The target is a leucine-tRNA ligase sequence, possibly a single domain of the enzyme, from an Oscillospiraceae bacterium. The site is mostly β-strand, mixing hydrophobic side chains with positively charged ones. All structures and effects on binding described here are a model's predictions, and none has been measured.

Target sequence: MTGKMACQNDWPSFDETKTAAATVEMAVQVGGKLKGTVILPADCDEETVKSAALKVEKVQKAAEGMQIVKTIYIKNRLINLIVKPQ

Starting antibody Fv: VH: EVQLVESGPALVKPTQTLTLTCSFSGFSLSDESFIVSWIRQPPGKALEWLALIIDQEYEDYITYSSSLKTRLTISKDTSKSQVVLTMTNMDPVDTATYYCARAEFLDSLGRMGLGLWGRGTLVTVSS VL: QPVLTQPPSASGTPGQRVTISCSGSSSDVMDHNISWYQQVPGTAPKLLIYGNNKRLSGVPDRFSGSKSATSASLAISGLQSEDEADYYCAALVWSLEVPTVFGGGTKLTVL

Predicted complex (target, then binder):
Amino acid sequence: MTGKMACQNDWPSFDETKTAAATVEMAVQVGGKLKGTVILPADCDEETVKSAALKVEKVQKAAEGMQIVKTIYIKNRLINLIVKPQ
Amino acid sequence: EVQLVESGPALVKPTQTLTLTCSFSGFSLSDESFIVSWIRQPPGKALEWLALIIDQEYEDYITYSSSLKTRLTISKDTSKSQVVLTMTNMDPVDTATYYCARAEFLDSLGRMGLGLWGRGTLVTVSS
Amino acid sequence: QPVLTQPPSASGTPGQRVTISCSGSSSDVMDHNISWYQQVPGTAPKLLIYGNNKRLSGVPDRFSGSKSATSASLAISGLQSEDEADYYCAALVWSLEVPTVFGGGTKLTVL
Repeated sequence: MTGKMACQNDWPSFDETKTAAATVEMAVQVGGKLKGTVILPADCDEETVKSAALKVEKVQKAAEGMQIVKTIYIKNRLINLIVKPQ
Repeated sequence: EVQLVESGPALVKPTQTLTLTCSFSGFSLSDESFIVSWIRQPPGKALEWLALIIDQEYEDYITYSSSLKTRLTISKDTSKSQVVLTMTNMDPVDTATYYCARAEFLDSLGRMGLGLWGRGTLVTVSS
Repeated sequence: QPVLTQPPSASGTPGQRVTISCSGSSSDVMDHNISWYQQVPGTAPKLLIYGNNKRLSGVPDRFSGSKSATSASLAISGLQSEDEADYYCAALVWSLEVPTVFGGGTKLTVL
């Protein structure tokens, strides 16, 4: 593999490749409870999706005073941030 | 068509280690992420969740029933399209039908349920 | 450990409506989506309802689910003899200890 995924910031433009970038809507959870969704290009790596998830208002609220101890990422489907009190 | 089949011994002696295999067909573990649980049901009794494995990009997520976690190990063998459960120190109270089941995503909001079940395999632990 | 409690049995006659309750030991477990499974004796469980109230494709619309803050219910209207089975509620709790919690099950008898 050349080291770049379709979801990376180096993603080819639609006009240059003639390849349409597919987007997916992914569930965002904290402690298994749905807090919102994010819409991103398909096949994003976990860190890209986690960064987007942390911008969701309900996620920020649920994560106040908490530390993320585990991340469950199922590609193109969901990200779940497992937290405990700091 | 995707199918799960449990396999393992029908009879185990007390103190022995049980090894159960969940085999997939119509779905390759090397091609798709999956969420697989093991669930057991003693004769005439309720379903009891045992263990879960989630196939993830760089480290699988694994968790076990808290009351049984010292006796359980779950793993995958993607080359054989299998998930394996090992349970140590078997006892007659562990007699049950053992199921593997796959969680399925049922809508775009990430709602899930155990939509695919194996037929189950009865394991009897002799006294 | 979280617990989902169901009545151990329920009954009805053909054509009637039966409701099976499922209550959680805490608000934490009841904050998660509830699923319902049917188990005909001698067979594996079969998913009926997910996301509290969504029917899986192929499930008759006489099955319906609902949830409040403290409990969930499965309702079966127009009861039929083939509905005689065990019914389990379940919650998918993505904690470090118990990602799936099953209720104790309800044996439904069609009289």

Numbering runs sequentially along each chain. Antibody residues are marked VH or VL, and all others belong to the target. At the start, CDR-H2 lies against Lys70 and Ile72, CDR-H3 covers Ile74, Arg77 and Leu78, CDR-L1 meets Lys33, and CDR-L3 reaches Asn80 and Ile82. Each trial mutates the parent sequence, meaning the best design up to that point.

What does VH G110Q do in CDR-H3?

Result: The mutant is predicted to bind more tightly and becomes the parent sequence. Glycine only grazes Ala27, whereas glutamine packs against Ala27 and Arg77 and hydrogen-bonds to the arginine. Its length and neutral amide probably let it fill a gap while pairing with a polar neighbour. Nearby, VH Leu109 gains contact with Leu34.

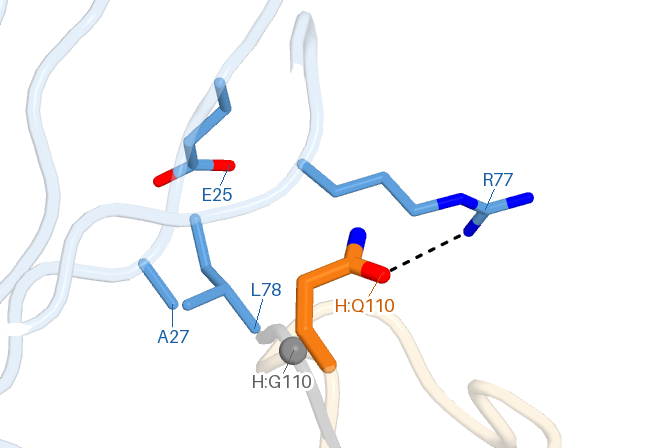
VH G110Q beside Ala27 and Arg77, with the old side chain in gray, the new one in orange and target residues in blue. These views use one predicted model apiece and draw its polar contacts as dashes; the discussion ignores those that don't recur across predictions.

How do VH I54F, VH F105M and VL L96I fare together?

Result: Computed binding goes down sharply, and the mutations are dropped. In the parent sequence, VH Ile54 touches Ile72 and Ile74, VH Phe105 covers Ile74, Arg77 and Leu78, and VL Leu96 meets Val69 and Ile82. The mutant cannot be placed reliably on the target, so its contacts are unknown. All three positions stay hydrophobic, which suggests that shape matters too.

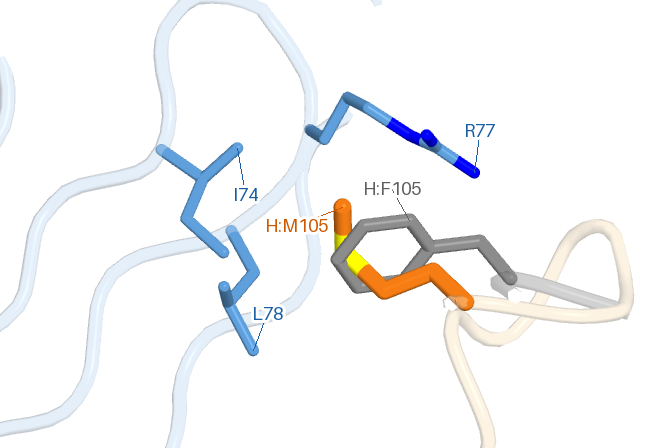
VH F105M with Ile74, Arg77 and Leu78.

What happens with VH Q56T, VL S95N and VL T100V?

Result: This combination is predicted to boost binding, and all three mutations are carried forward. In CDR-H2, the shorter VH Thr56 gives up glutamine's packing on Ile72 and its hydrogen bond to the Tyr73 backbone. Its neighbours gain, however: VH Glu57 reaches Lys75, VH Tyr58 rests on Tyr73, and VH Tyr61 hydrogen-bonds to the Thr71 backbone. In CDR-L3, VL Asn95 only brushes the target, and VL position 100 makes no lasting contact before or after. CDR-H2 may be settling into a closer fit, but no single mutation can be credited.

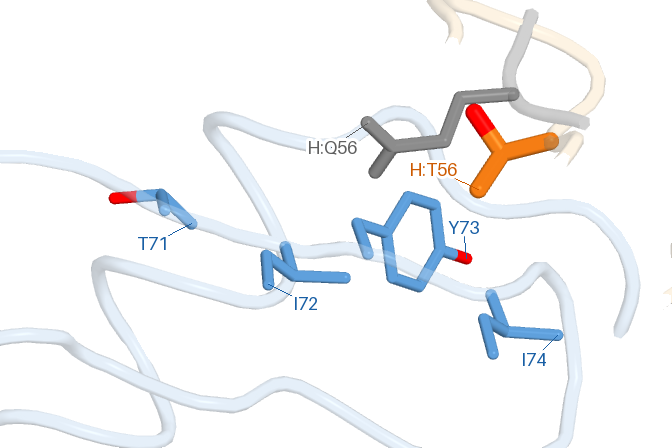
VH Q56T beside the target stretch from Thr71 to Ile74.

What is the effect of VH L109R in CDR-H3?

Result: The mutant is a poorer predicted binder and is set aside. Arginine keeps leucine's contact with Leu34 and also reaches Thr37, but a charged group may be a poor partner for hydrophobic Leu34.

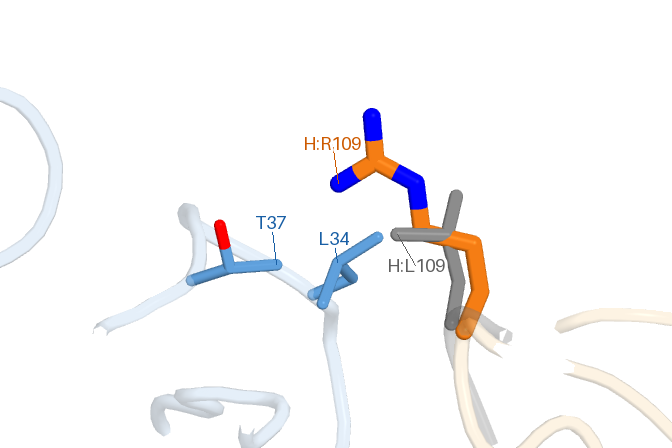
VH L109R with Leu34 and Thr37.

What comes of pairing VL D28W with VL L96F?

Result: The pair is predicted to diminish binding and is not kept. In CDR-L1, VL Asp28 loses its salt bridge to Lys33, and tryptophan finds no stable contact in its place. VL Phe96 lies against Lys70, as leucine does in this parent sequence. The lost charge pair is a plausible cause, though the mutations are not tested separately.

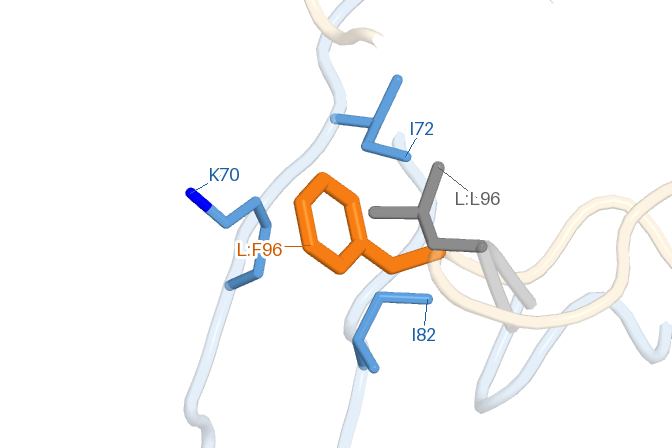
VL L96F near Lys70, Ile72 and Ile82.

How does VH I54M in CDR-H2 compare with the parent sequence?

Result: Computed binding goes down, so isoleucine stays. Both side chains only skim Ile72 and Ile74 here, and the contacts do not explain the difference.

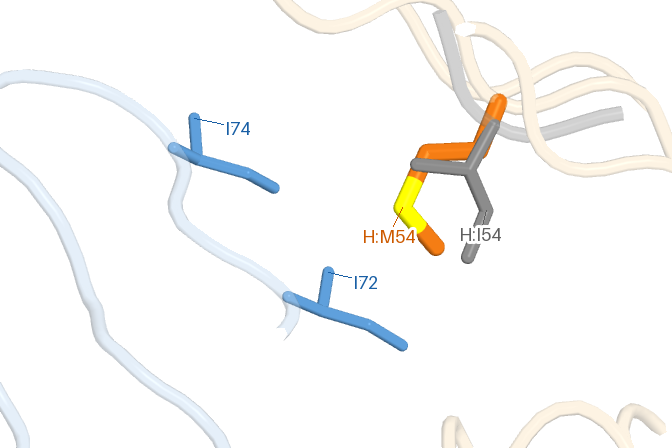
VH I54M next to Ile72 and Ile74.

What follows from VH I54V, VH Y61R and VL N95D?

Result: This design is predicted to bind much more weakly and is discarded. VH Arg61 retains the hydrogen bond to the Thr71 backbone, but loses tyrosine's packing on Lys70 and Ile72 and brings a positive charge close to Lys70. The other two positions remain peripheral. Repulsion and lost packing are likely contributors, though neither is isolated.

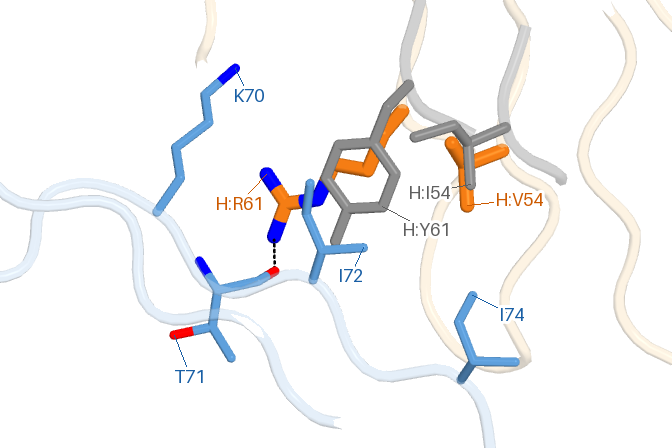
VH Y61R and VH I54V with Lys70, Thr71, Ile72 and Ile74.

What do VH I35L, VH L109Y and VL E97D do in combination?

Result: Computed binding falls steeply, and none is retained. VH Tyr109 adds Thr37 to the existing Leu34 contact. VH position 35, in CDR-H1, still just grazes Ile74, and VL position 97 still has no regular partner. These contacts offer no clear reason for so large a loss.

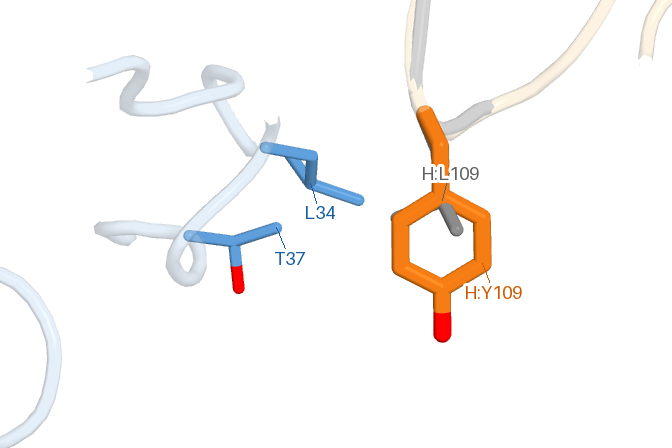
VH L109Y with Leu34 and Thr37.

How does the design respond to VH E57P, VH Q110N and VL W94M?

Result: It is a far poorer predicted binder, so the parent sequence stands. VH Pro57 touches Lys75 but cannot form glutamate's salt bridge. The shorter VH Asn110 still hydrogen-bonds to Arg77 but no longer packs on Ala27, and VH Leu109 leaves Leu34. VL Met94 preserves tryptophan's backbone hydrogen bond to Asn80. Lost CDR-H3 packing or a proline-constrained CDR-H2 could each contribute.

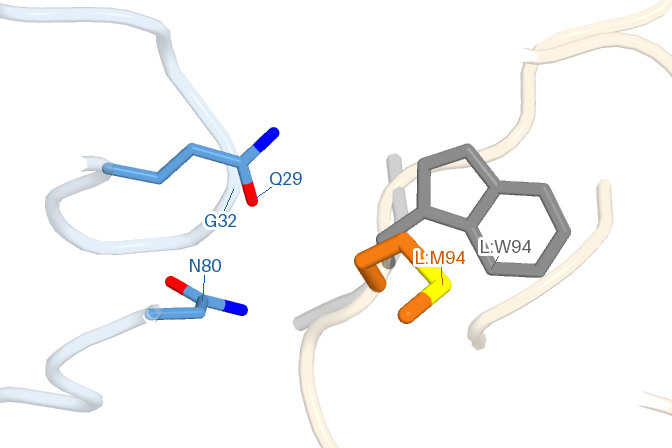
VL W94M near Gln29, Gly32 and Asn80.

What does VH E57L do by itself?

Result: Computed binding is essentially unchanged, and glutamate is kept. Leucine loses both the packing and the salt bridge with Lys75. That charge pair apparently adds little, perhaps because water competes for both partners.

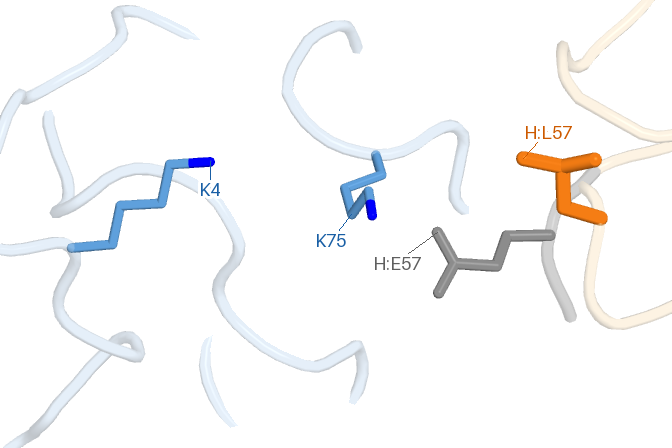
VH E57L with Lys4 and Lys75.

What is the outcome of VH Y61F together with VH F105S?

Result: The pair is predicted to diminish binding greatly and is rejected. No dependable bound structure emerges. VH Tyr61 loses a hydroxyl that may supply its hydrogen bond to the Thr71 backbone, while VH Phe105 loses the ring that covers Ile74, Arg77 and Leu78. Losing the ring is the bigger chemical change, but either could matter.

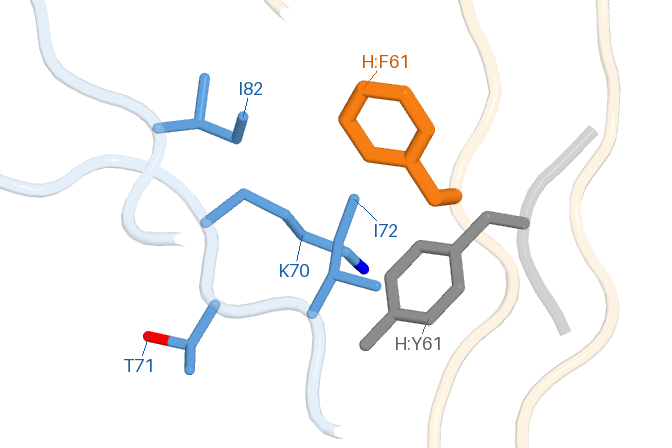
VH Y61F among Lys70, Thr71, Ile72 and Ile82.

How does VH F105L in CDR-H3 perform?

Result: The mutant is predicted to bind more weakly, so phenylalanine remains. Leucine touches the same Ile74, Arg77 and Leu78, and even adds a backbone hydrogen bond to Arg77. A flat aromatic ring probably fits this patch better, and may interact favorably with the arginine's charge.

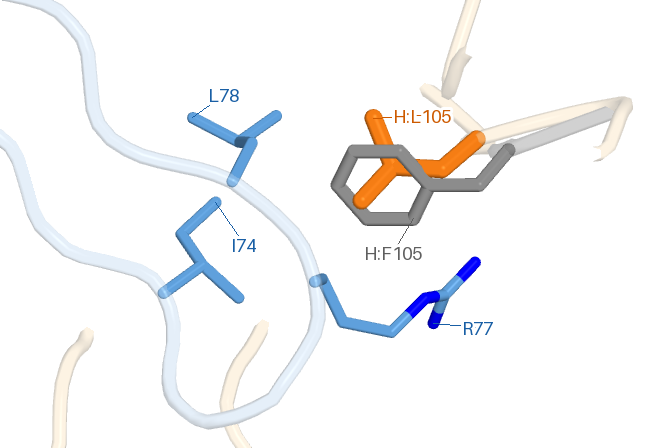
VH F105L against Ile74, Arg77 and Leu78.

What happens when the mutation is VH Q110E?

Result: Computed binding drops a long way, and glutamine is retained. Glutamate forms a salt bridge with Arg77, yet packing on Ala27 disappears, as does the contact of VH Leu109 with Leu34. The new charge pair seemingly cannot repay that lost packing and the cost of pulling a carboxylate out of water.

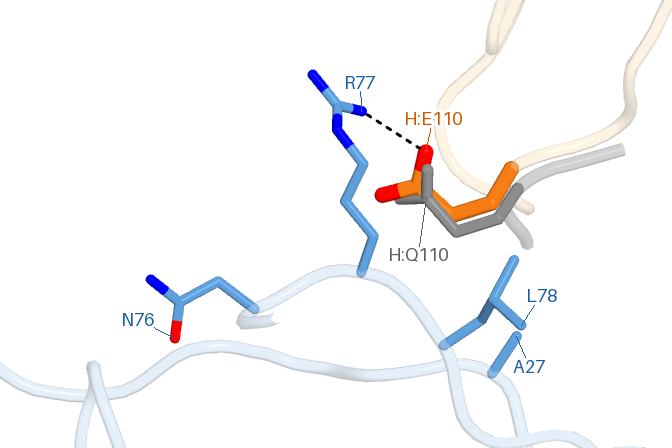
VH Q110E with Ala27, Arg77 and Leu78.

What about the adjacent mutations VH L109T and VH Q110D?

Result: Together they make a much poorer predicted binder and are not adopted. VH Thr109 leaves Leu34 and only brushes Ala27. VH Asp110 packs on Ala27 and Leu34 and hydrogen-bonds to Gln29, but gives up Arg77. These shorter side chains appear to shift CDR-H3 into a less favorable arrangement.

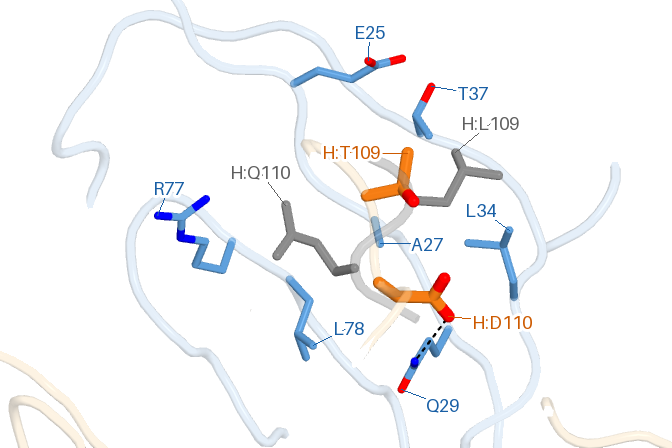
VH L109T and VH Q110D near Ala27, Gln29, Leu34 and Arg77.

Where do VH S33A, VH F105W and VL N95K lead?

Result: The trio is predicted to bind far more weakly and is left behind. VH Trp105 covers the same residues as phenylalanine, while VH position 33 and VL position 95 stay at the fringe. VL His32 trades its packing on Lys33 for a hydrogen bond to the Gly31 backbone. The larger ring or the added positive charge might be unwelcome, but the contacts do not settle it.

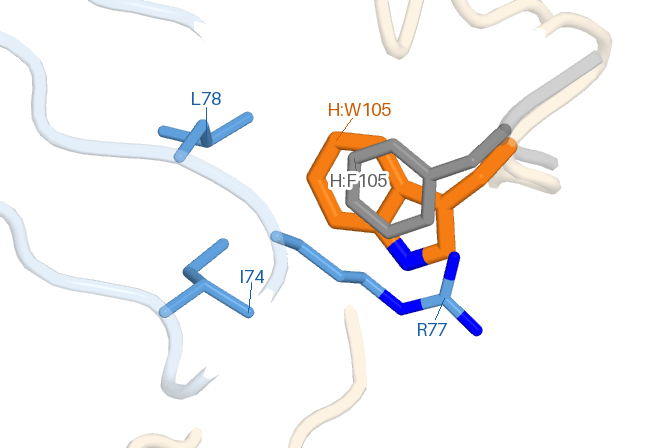
VH F105W with Ile74, Arg77 and Leu78.

What does VH L109W do?

Result: It is predicted to diminish binding, and leucine stays. Tryptophan spreads across Leu34, Gly36 and Thr37, but VH Tyr58 loses contact with Tyr73. As with arginine at this position, touching more of the target brings no benefit, possibly because the extra bulk disturbs the overall fit.

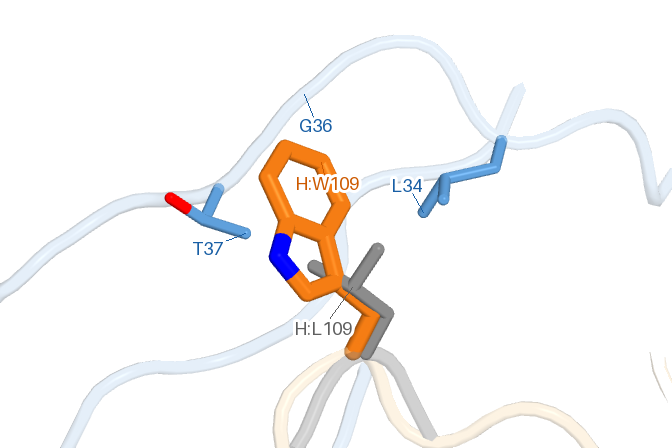
VH L109W against Leu34, Gly36 and Thr37.

And what does VH L109G do?

Result: Computed binding goes down heavily, so this mutation is also dropped. The Leu34 contact vanishes, and VH Gln110 moves from Ala27 and Arg77 to Thr37, losing its hydrogen bond. Leucine thus seems both to pack on the target and to hold its neighbour in place, which flexible glycine would do poorly.

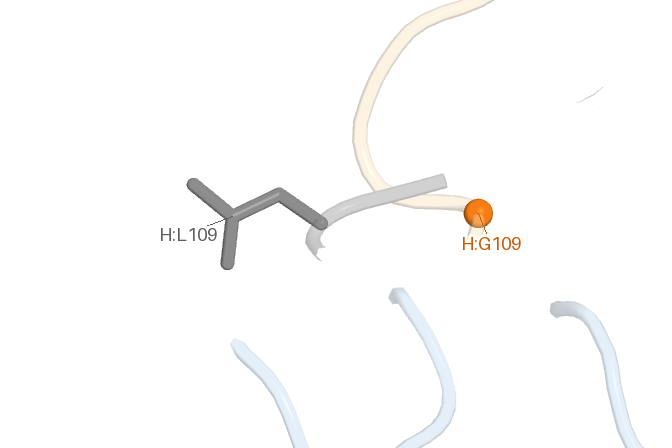
VH L109G, with the old binder overlaid on the new pose and no target residue near enough to draw.

How do VL M30F and VL W94L fare as a pair?

Result: The pair is predicted to boost binding and becomes the parent sequence. In CDR-L3, VL Leu94 keeps the backbone hydrogen bond to Asn80 and adds packing on Leu78, where a compact hydrophobic side chain may fit better than tryptophan. VL position 30, in CDR-L1, has no persistent target contact before or after, but could help indirectly, so the credit cannot be divided.

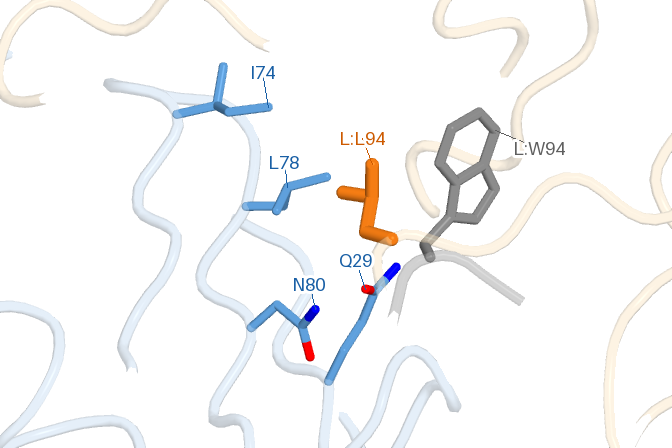
VL W94L near Gln29, Ile74, Leu78 and Asn80.

This design is the best overall, with a confidently modelled interface and much tighter predicted binding than the start. It carries VH Q56T and G110Q, plus VL M30F, W94L, S95N and T100V.

Final sequence: VH: EVQLVESGPALVKPTQTLTLTCSFSGFSLSDESFIVSWIRQPPGKALEWLALIIDTEYEDYITYSSSLKTRLTISKDTSKSQVVLTMTNMDPVDTATYYCARAEFLDSLQRMGLGLWGRGTLVTVSS VL: QPVLTQPPSASGTPGQRVTISCSGSSSDVFDHNISWYQQVPGTAPKLLIYGNNKRLSGVPDRFSGSKSATSASLAISGLQSEDEADYYCAALVLNLEVPVVFGGGTKLTVL

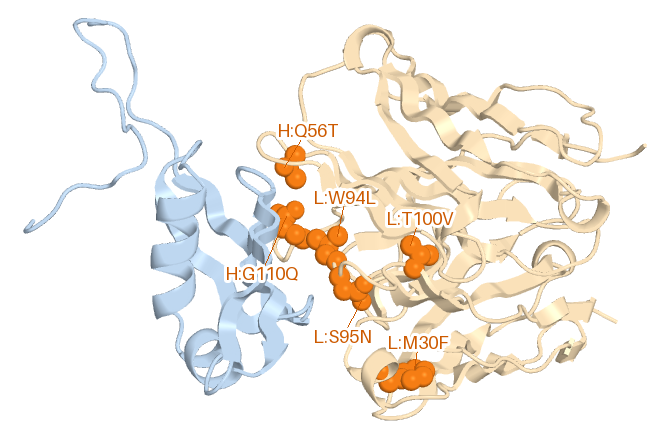
The final complex, with the target in pale blue, the antibody in pale orange and the side chains that differ from the start as orange spheres.

Against this target, the predictions favor close packing by CDR-H3: phenylalanine at VH 105 over Ile74, Arg77 and Leu78, leucine at VH 109 against Leu34, and neutral glutamine at VH 110 spanning Ala27 and Arg77. In CDR-H2, they prefer VH Ile54 to methionine and retain VH Tyr61 on Lys70 and Ile72, whereas the salt bridge from VH Glu57 appears optional. The light chain contributes VL Asp31 and VL His32 at Lys33, and hydrophobic VL Leu94 and VL Leu96 at Leu78 and Ile72, though none of these is tested alone.

The predictions argue against acidic residues at VH 110, against bulky, charged or very small ones at VH 109, against giving up the ring at VH 105 and, less certainly, against a positive charge facing Lys70. On this surface, an added contact or salt bridge is not enough to raise computed binding, and preserving the fit of the neighbouring residues seems to matter more.